Reading the interface of a glutaredoxin minibinder

The starting design is a 67-residue minibinder that lays two helices against a glutaredoxin from Francisella. All structures and binding outcomes here come from computation, not experiment.

Target sequence: MKIEIFTRDGCPFCDMAVDMFKQNGIEFKETVLNDPIKRQEFYDQMNQDKRIQSNVRTVPQIFIDDEHIGGFSDLSKRSNEFFK

Starting binder: SDLSESQRRRLLRLVLRHARELARIRYNQFEELRRSGGGDPEAVRRVVQAAREDVAQYAEALEEVFQ

The binder's first helix sets Leu11, Leu14 and Val15 against the target's Pro12, while its Arg10 and Arg17 pair with target Asp19 and Asp15. The second helix passes over target Phe13 and reaches Arg8, Ile37 and Arg39. Each variant mutates the binder and is compared with the parent sequence, the best design up to that point.

What does D2E+Q57F do? Predicted binding is much weaker. Binder Asp2, in a loop, only grazes target Lys77, while Gln57 in the second helix rests on target Cys11. Phenylalanine may be too bulky or nonpolar there, but the variant has no reliable pose to check.

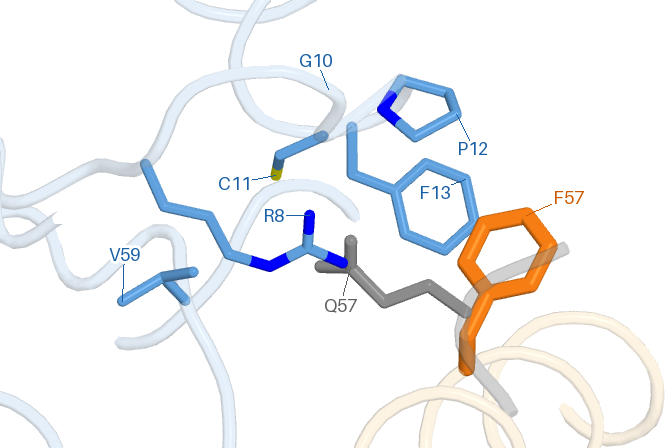
Q57F near target Arg8, Cys11 and Pro12, with the old side chain gray, the new one orange and target residues blue. Only one of the repeated predictions is pictured each time, with dashes for its possible hydrogen bonds; the description keeps to bonds found in a majority of the models.

How does Q7I+L22S+Y58N fare? The modelled interface deteriorates sharply, and no dependable pose emerges. In the parent, Gln7, Leu22 and Tyr58 touch target Met16, Gly10 and Pro12, respectively. Shrinking the last two into small polar residues plausibly costs packing.

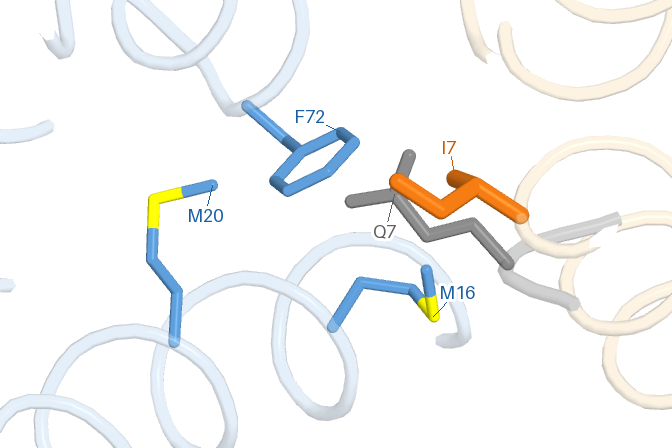
Q7I beside target Met16, Met20 and Phe72.

What follows from L22E+A61D? Predicted affinity falls steeply, leaving the pose uncertain. Binder Leu22 lies against target Gly10, and Ala61 against target Phe13. Both become acids, and shielding a charge from water at such nonpolar contacts is probably costly.

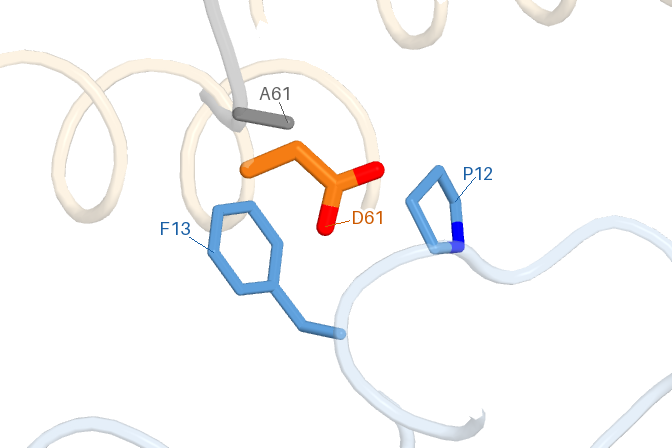
A61D beside target Pro12 and Phe13.

What happens with R10Q+R17M in the first helix? Predicted binding is far weaker. The parent's arginines form salt bridges with target Asp19 and Asp15, and Arg10 also leans on target Met16. Neutral replacements cannot keep those charge pairs, a likely reason the variant finds no clear placement.

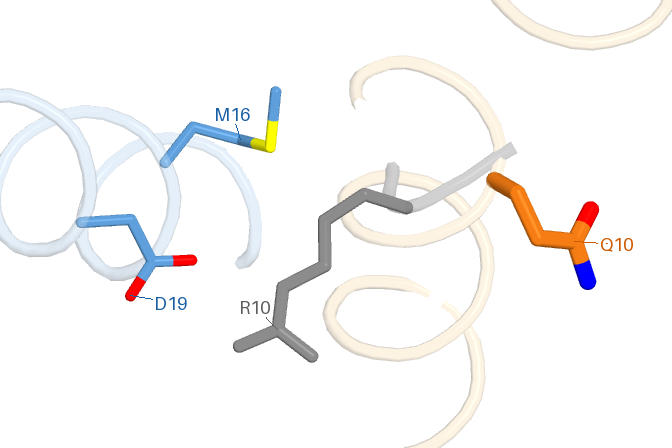
R10Q near target Met16 and Asp19, with the variant overlaid on the earlier pose.

How does the binder respond to H18N+Q57Y? The modelled interface deteriorates greatly, with no trustworthy pose. Binder His18 touches target Gly10 and Pro12 and hydrogen-bonds to Asp15. Position 57 again receives an aromatic ring beside target Cys11, which may fit poorly, though neither mutation is tested alone.

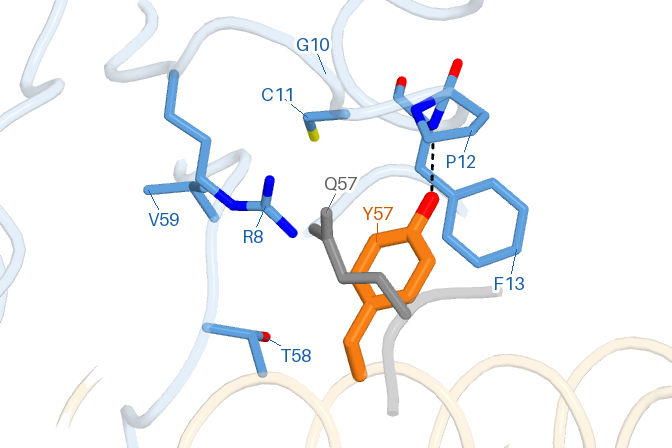
Q57Y among target Arg8, Gly10, Cys11, Pro12 and Phe13.

What is the effect of Q7R+A61G? Predicted affinity drops a long way, and the pose is unresolved. Arginine brings a charge where binder Gln7 meets target Met16. Glycine removes the methyl group that rests on target Phe13 and may also loosen the second helix.

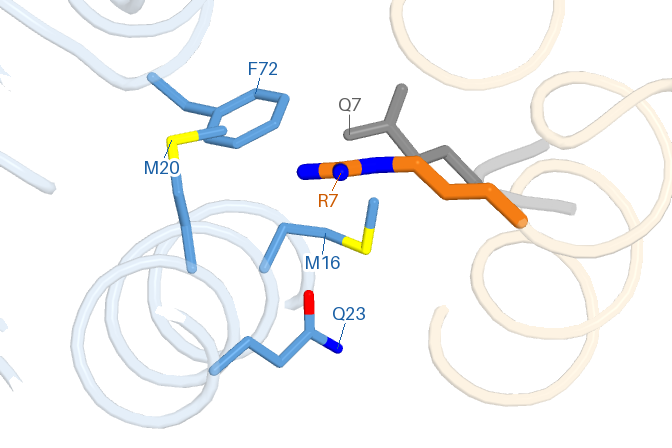
Q7R near target Met16, Gln23 and Phe72, with the variant superimposed on the earlier pose.

Where does L14Q+S36A+E64A lead? Predicted binding is weaker, without a reliable pose. In the parent, Leu14 fits against target Pro12, Asp15 and Met16, Glu64 touches target Phe13, and Ser36 has no lasting contact. Making that central leucine polar is a plausible cause.

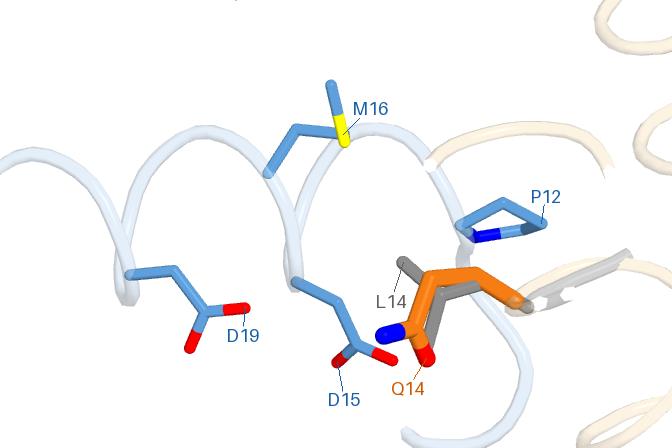
L14Q beside target Pro12, Asp15 and Met16.

What about E42I+E60Q in the second helix? Predicted affinity falls, and the placement becomes uncertain. Binder Glu42 just brushes target Ile37, while Glu60 lies on target Phe13. Both mutations remove negative charge, but these contacts do not explain the result.

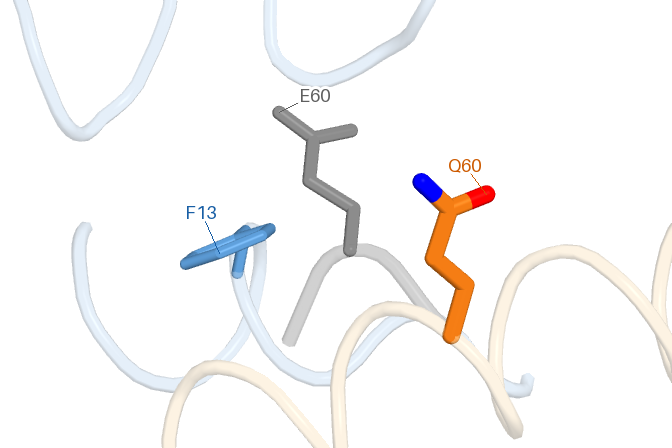
E60Q beside target Phe13, with the variant laid over the earlier pose.

What comes of H18N+P41R+Q49I? The modelled interface improves, and this variant becomes the parent sequence. Binder Asn18 keeps the histidine's hydrogen bond to target Asp15 and adds one to the Gly10 backbone. Ile49 gives a previously idle position a nonpolar contact with target Pro36, while position 41 still has no steady partner.

Elsewhere, binder Arg46 gains a salt bridge with target Asp35, and Gln57 now bonds to the target's Gly10 backbone and touches Pro12. No single mutation can take the credit, but the earlier loss with H18N+Q57Y now points more toward the tyrosine.

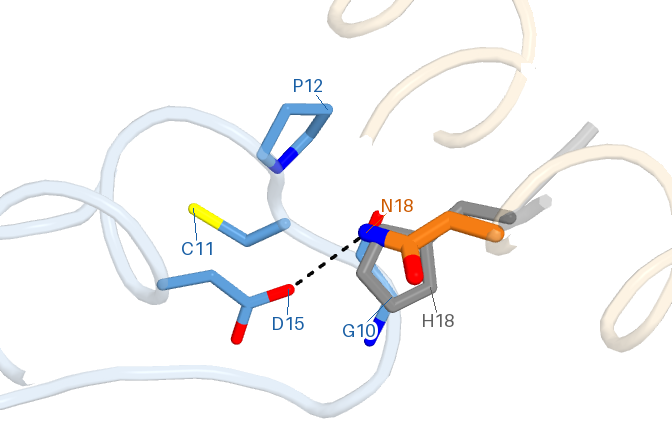
H18N beside target Gly10, Cys11, Pro12 and Asp15.

How does V15I+I49A compare with this parent? Predicted binding is much weaker, and no clear pose remains. Isoleucine may crowd target Pro12, where binder Val15 sits, and alanine probably loses the reach of Ile49 toward target Pro36.

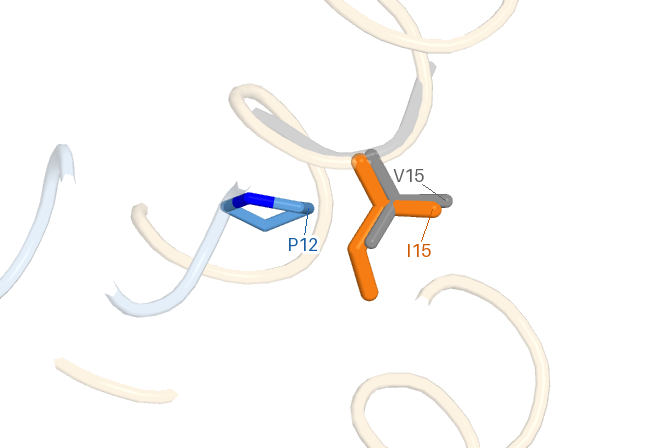
V15I beside target Pro12.

What does N18L+R26K+Q57N bring? The modelled interface deteriorates badly, with the pose in doubt. Leucine cannot make the side-chain hydrogen bonds of binder Asn18, and a shorter amide at 57 may fall short of target Gly10, Cys11 and Pro12. Position 26 stays positive, so its like-charge pairing with target Arg8 is not removed.

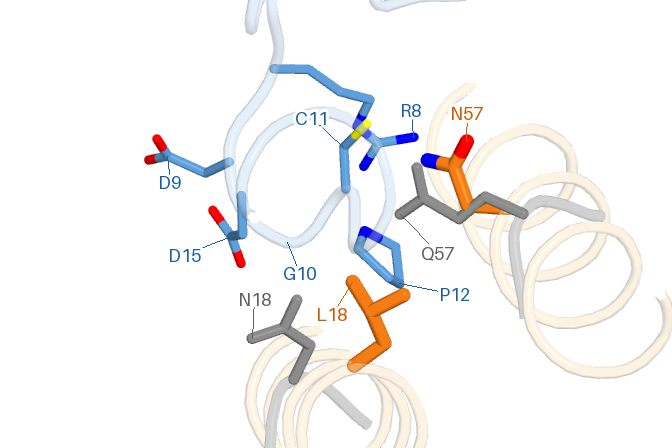
Q57N and N18L near target Gly10, Cys11, Pro12 and Asp15, with the variant placed on the earlier pose.

What results from R46E+D54S? Predicted affinity falls sharply, and the variant has no dependable pose. Binder Arg46 pairs with target Asp35 and lies along Pro36 and Ile37, while binder Asp54 pairs with target Arg8. Reversing one charge and deleting the other presumably breaks both bridges.

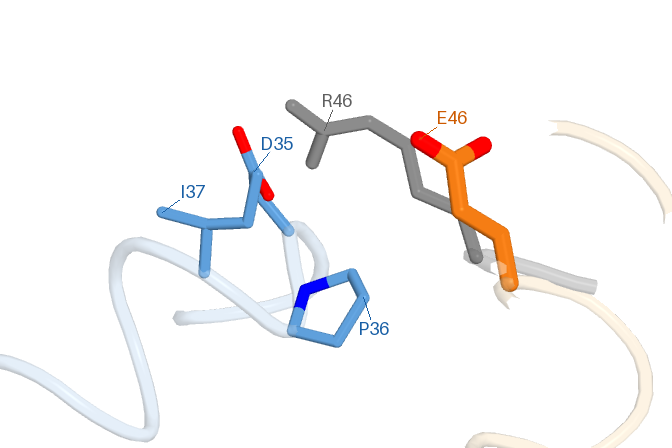
R46E near target Asp35, Pro36 and Ile37.

And E21K+Q29E, in the first helix? Predicted binding is much stronger, and both mutations join the parent sequence. Neither original residue holds a steady contact. Lys21 now lies against target Asp9 and forms a salt bridge with it, while Glu29 remains unengaged. Replacing an acid with a base near that aspartate is the likeliest explanation, though it is not isolated.

Binder Asn18 also gains a bond to the target's Cys11 backbone and contact with Pro12, and binder Arg45 reaches target Ile37. In exchange, binder Glu53 loses a bridge to target Arg8, and Ala61 leaves target Pro12.

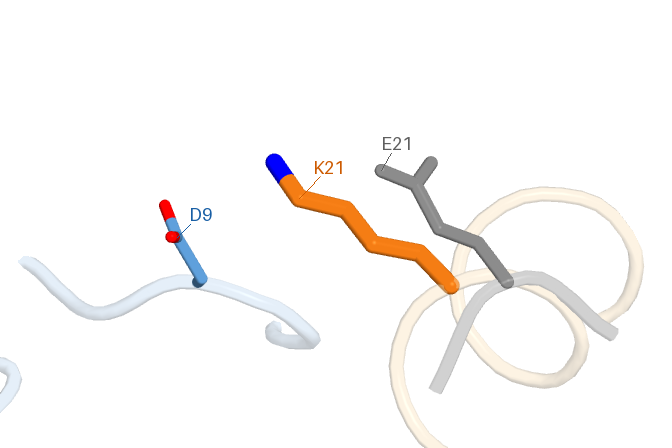
E21K beside target Asp9.

How does L22V+Q57S+E64A perform? Predicted affinity is far lower. Binder Ser57 keeps the hydrogen bond that Gln57 now makes to target Arg8, but loses the packing on Cys11 and Pro12. Val22, like the leucine, only skims the target, and Ala64 gains contact with target Phe13. Binder Glu53 changes partners, while Asp2 and Leu3 lose touch with target Lys77 and Phe72, so the cost may be spread out.

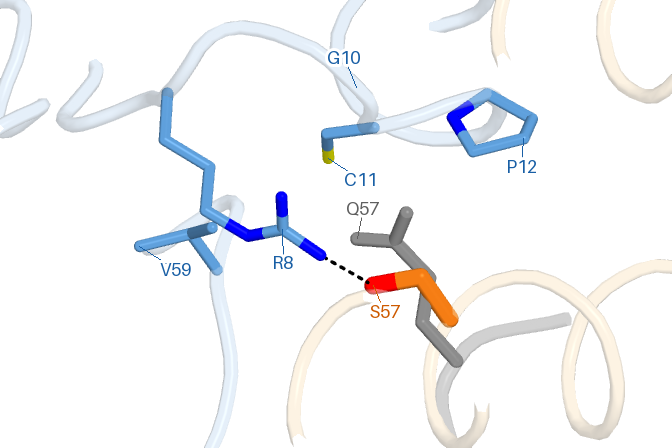
Q57S near target Arg8, Cys11 and Pro12.

What happens under R10N+L11N+L22K? The modelled interface deteriorates severely, and no reliable pose is found. Binder Leu11 covers target Pro12, Phe13 and Met16, a greasy patch that should suit asparagine poorly. Asn10 also gives up the charge that pairs with target Asp19, while Lys22 replaces a marginal contact.

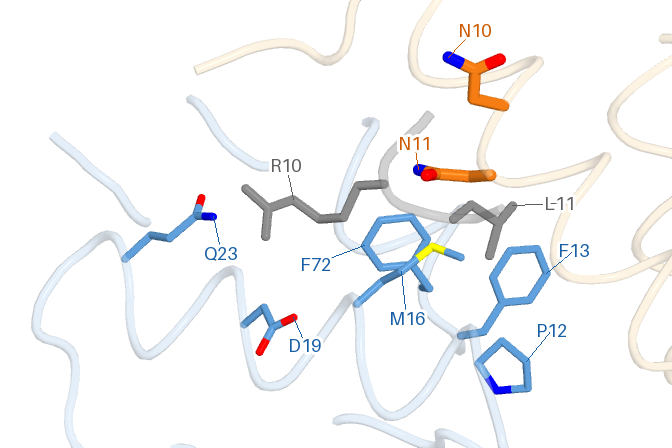
L11N and R10N near target Pro12, Phe13, Met16 and Asp19.

What is the outcome of L3F+K21L+L22T? Predicted binding is far weaker. Binder Phe3 extends the leucine's contact with target Phe72 to Phe13 and Ser73, and Thr22 only grazes target Gly10. Leu21, however, loses hold of target Asp9, and binder Arg45, Arg46 and Ile49 shed contacts with target Ile37, Asp35 and Gln40. The lost salt bridges may outweigh the added packing.

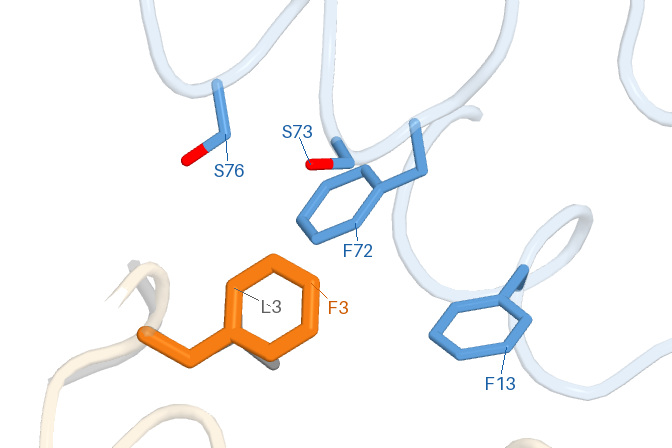
L3F beside target Phe13, Phe72 and Ser73.

What does A56E+Q57S give? Predicted affinity falls greatly. Binder position 56 has no steady contact in either form. Ser57 again bonds to target Arg8 but leaves Cys11 and Pro12, and binder Asn18 loses its contacts with those same residues. Binder Arg45 also slips off target Ile37. Seen twice, the pattern suggests that glutamine's length matters beyond its hydrogen bond.

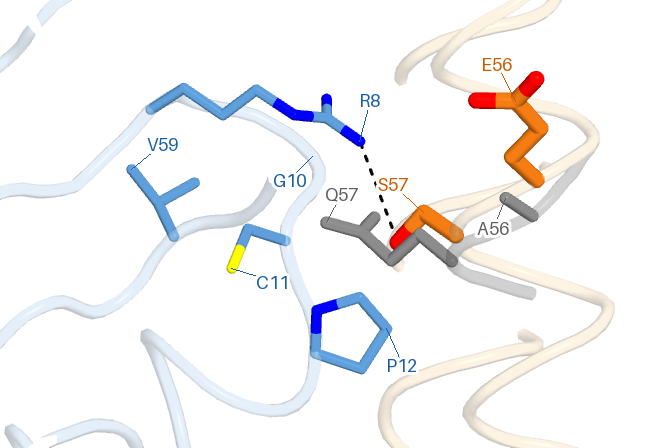
Q57S and A56E near target Arg8, Gly10, Cys11 and Pro12.

The best design overall carries H18N+E21K+Q29E+P41R+Q49I. Its interface is modelled with confidence, and its predicted binding is much stronger than that of the start.

Final binder: SDLSESQRRRLLRLVLRNARKLARIRYNEFEELRRSGGGDREAVRRVVIAAREDVAQYAEALEEVFQ

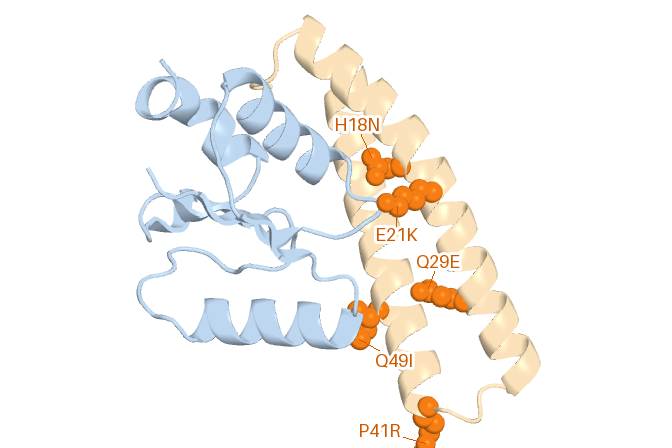
The whole final complex, with the target pale blue, the binder pale orange and side chains that differ from the start as orange spheres.

What does this target want? Since mutations always come in groups, each preference is an inference. The predictions favor a nonpolar core on target Pro12, Phe13 and Met16, supplied by binder Leu11, Leu14, Val15 and Ala61, with Ile49 covering target Pro36. Around target Gly10 and Cys11, they favor amides of suitable length: asparagine at binder position 18 and glutamine at 57.

At the rim, they favor complementary charges, with binder Arg10, Arg17, Lys21 and Arg46 facing target Asp19, Asp15, Asp9 and Asp35, and binder Glu53 and Asp54 facing target Arg39 and Arg8. They disfavor polar substitutions in the core, aromatic or shorter side chains at binder position 57, and neutralizing or reversing the paired charges.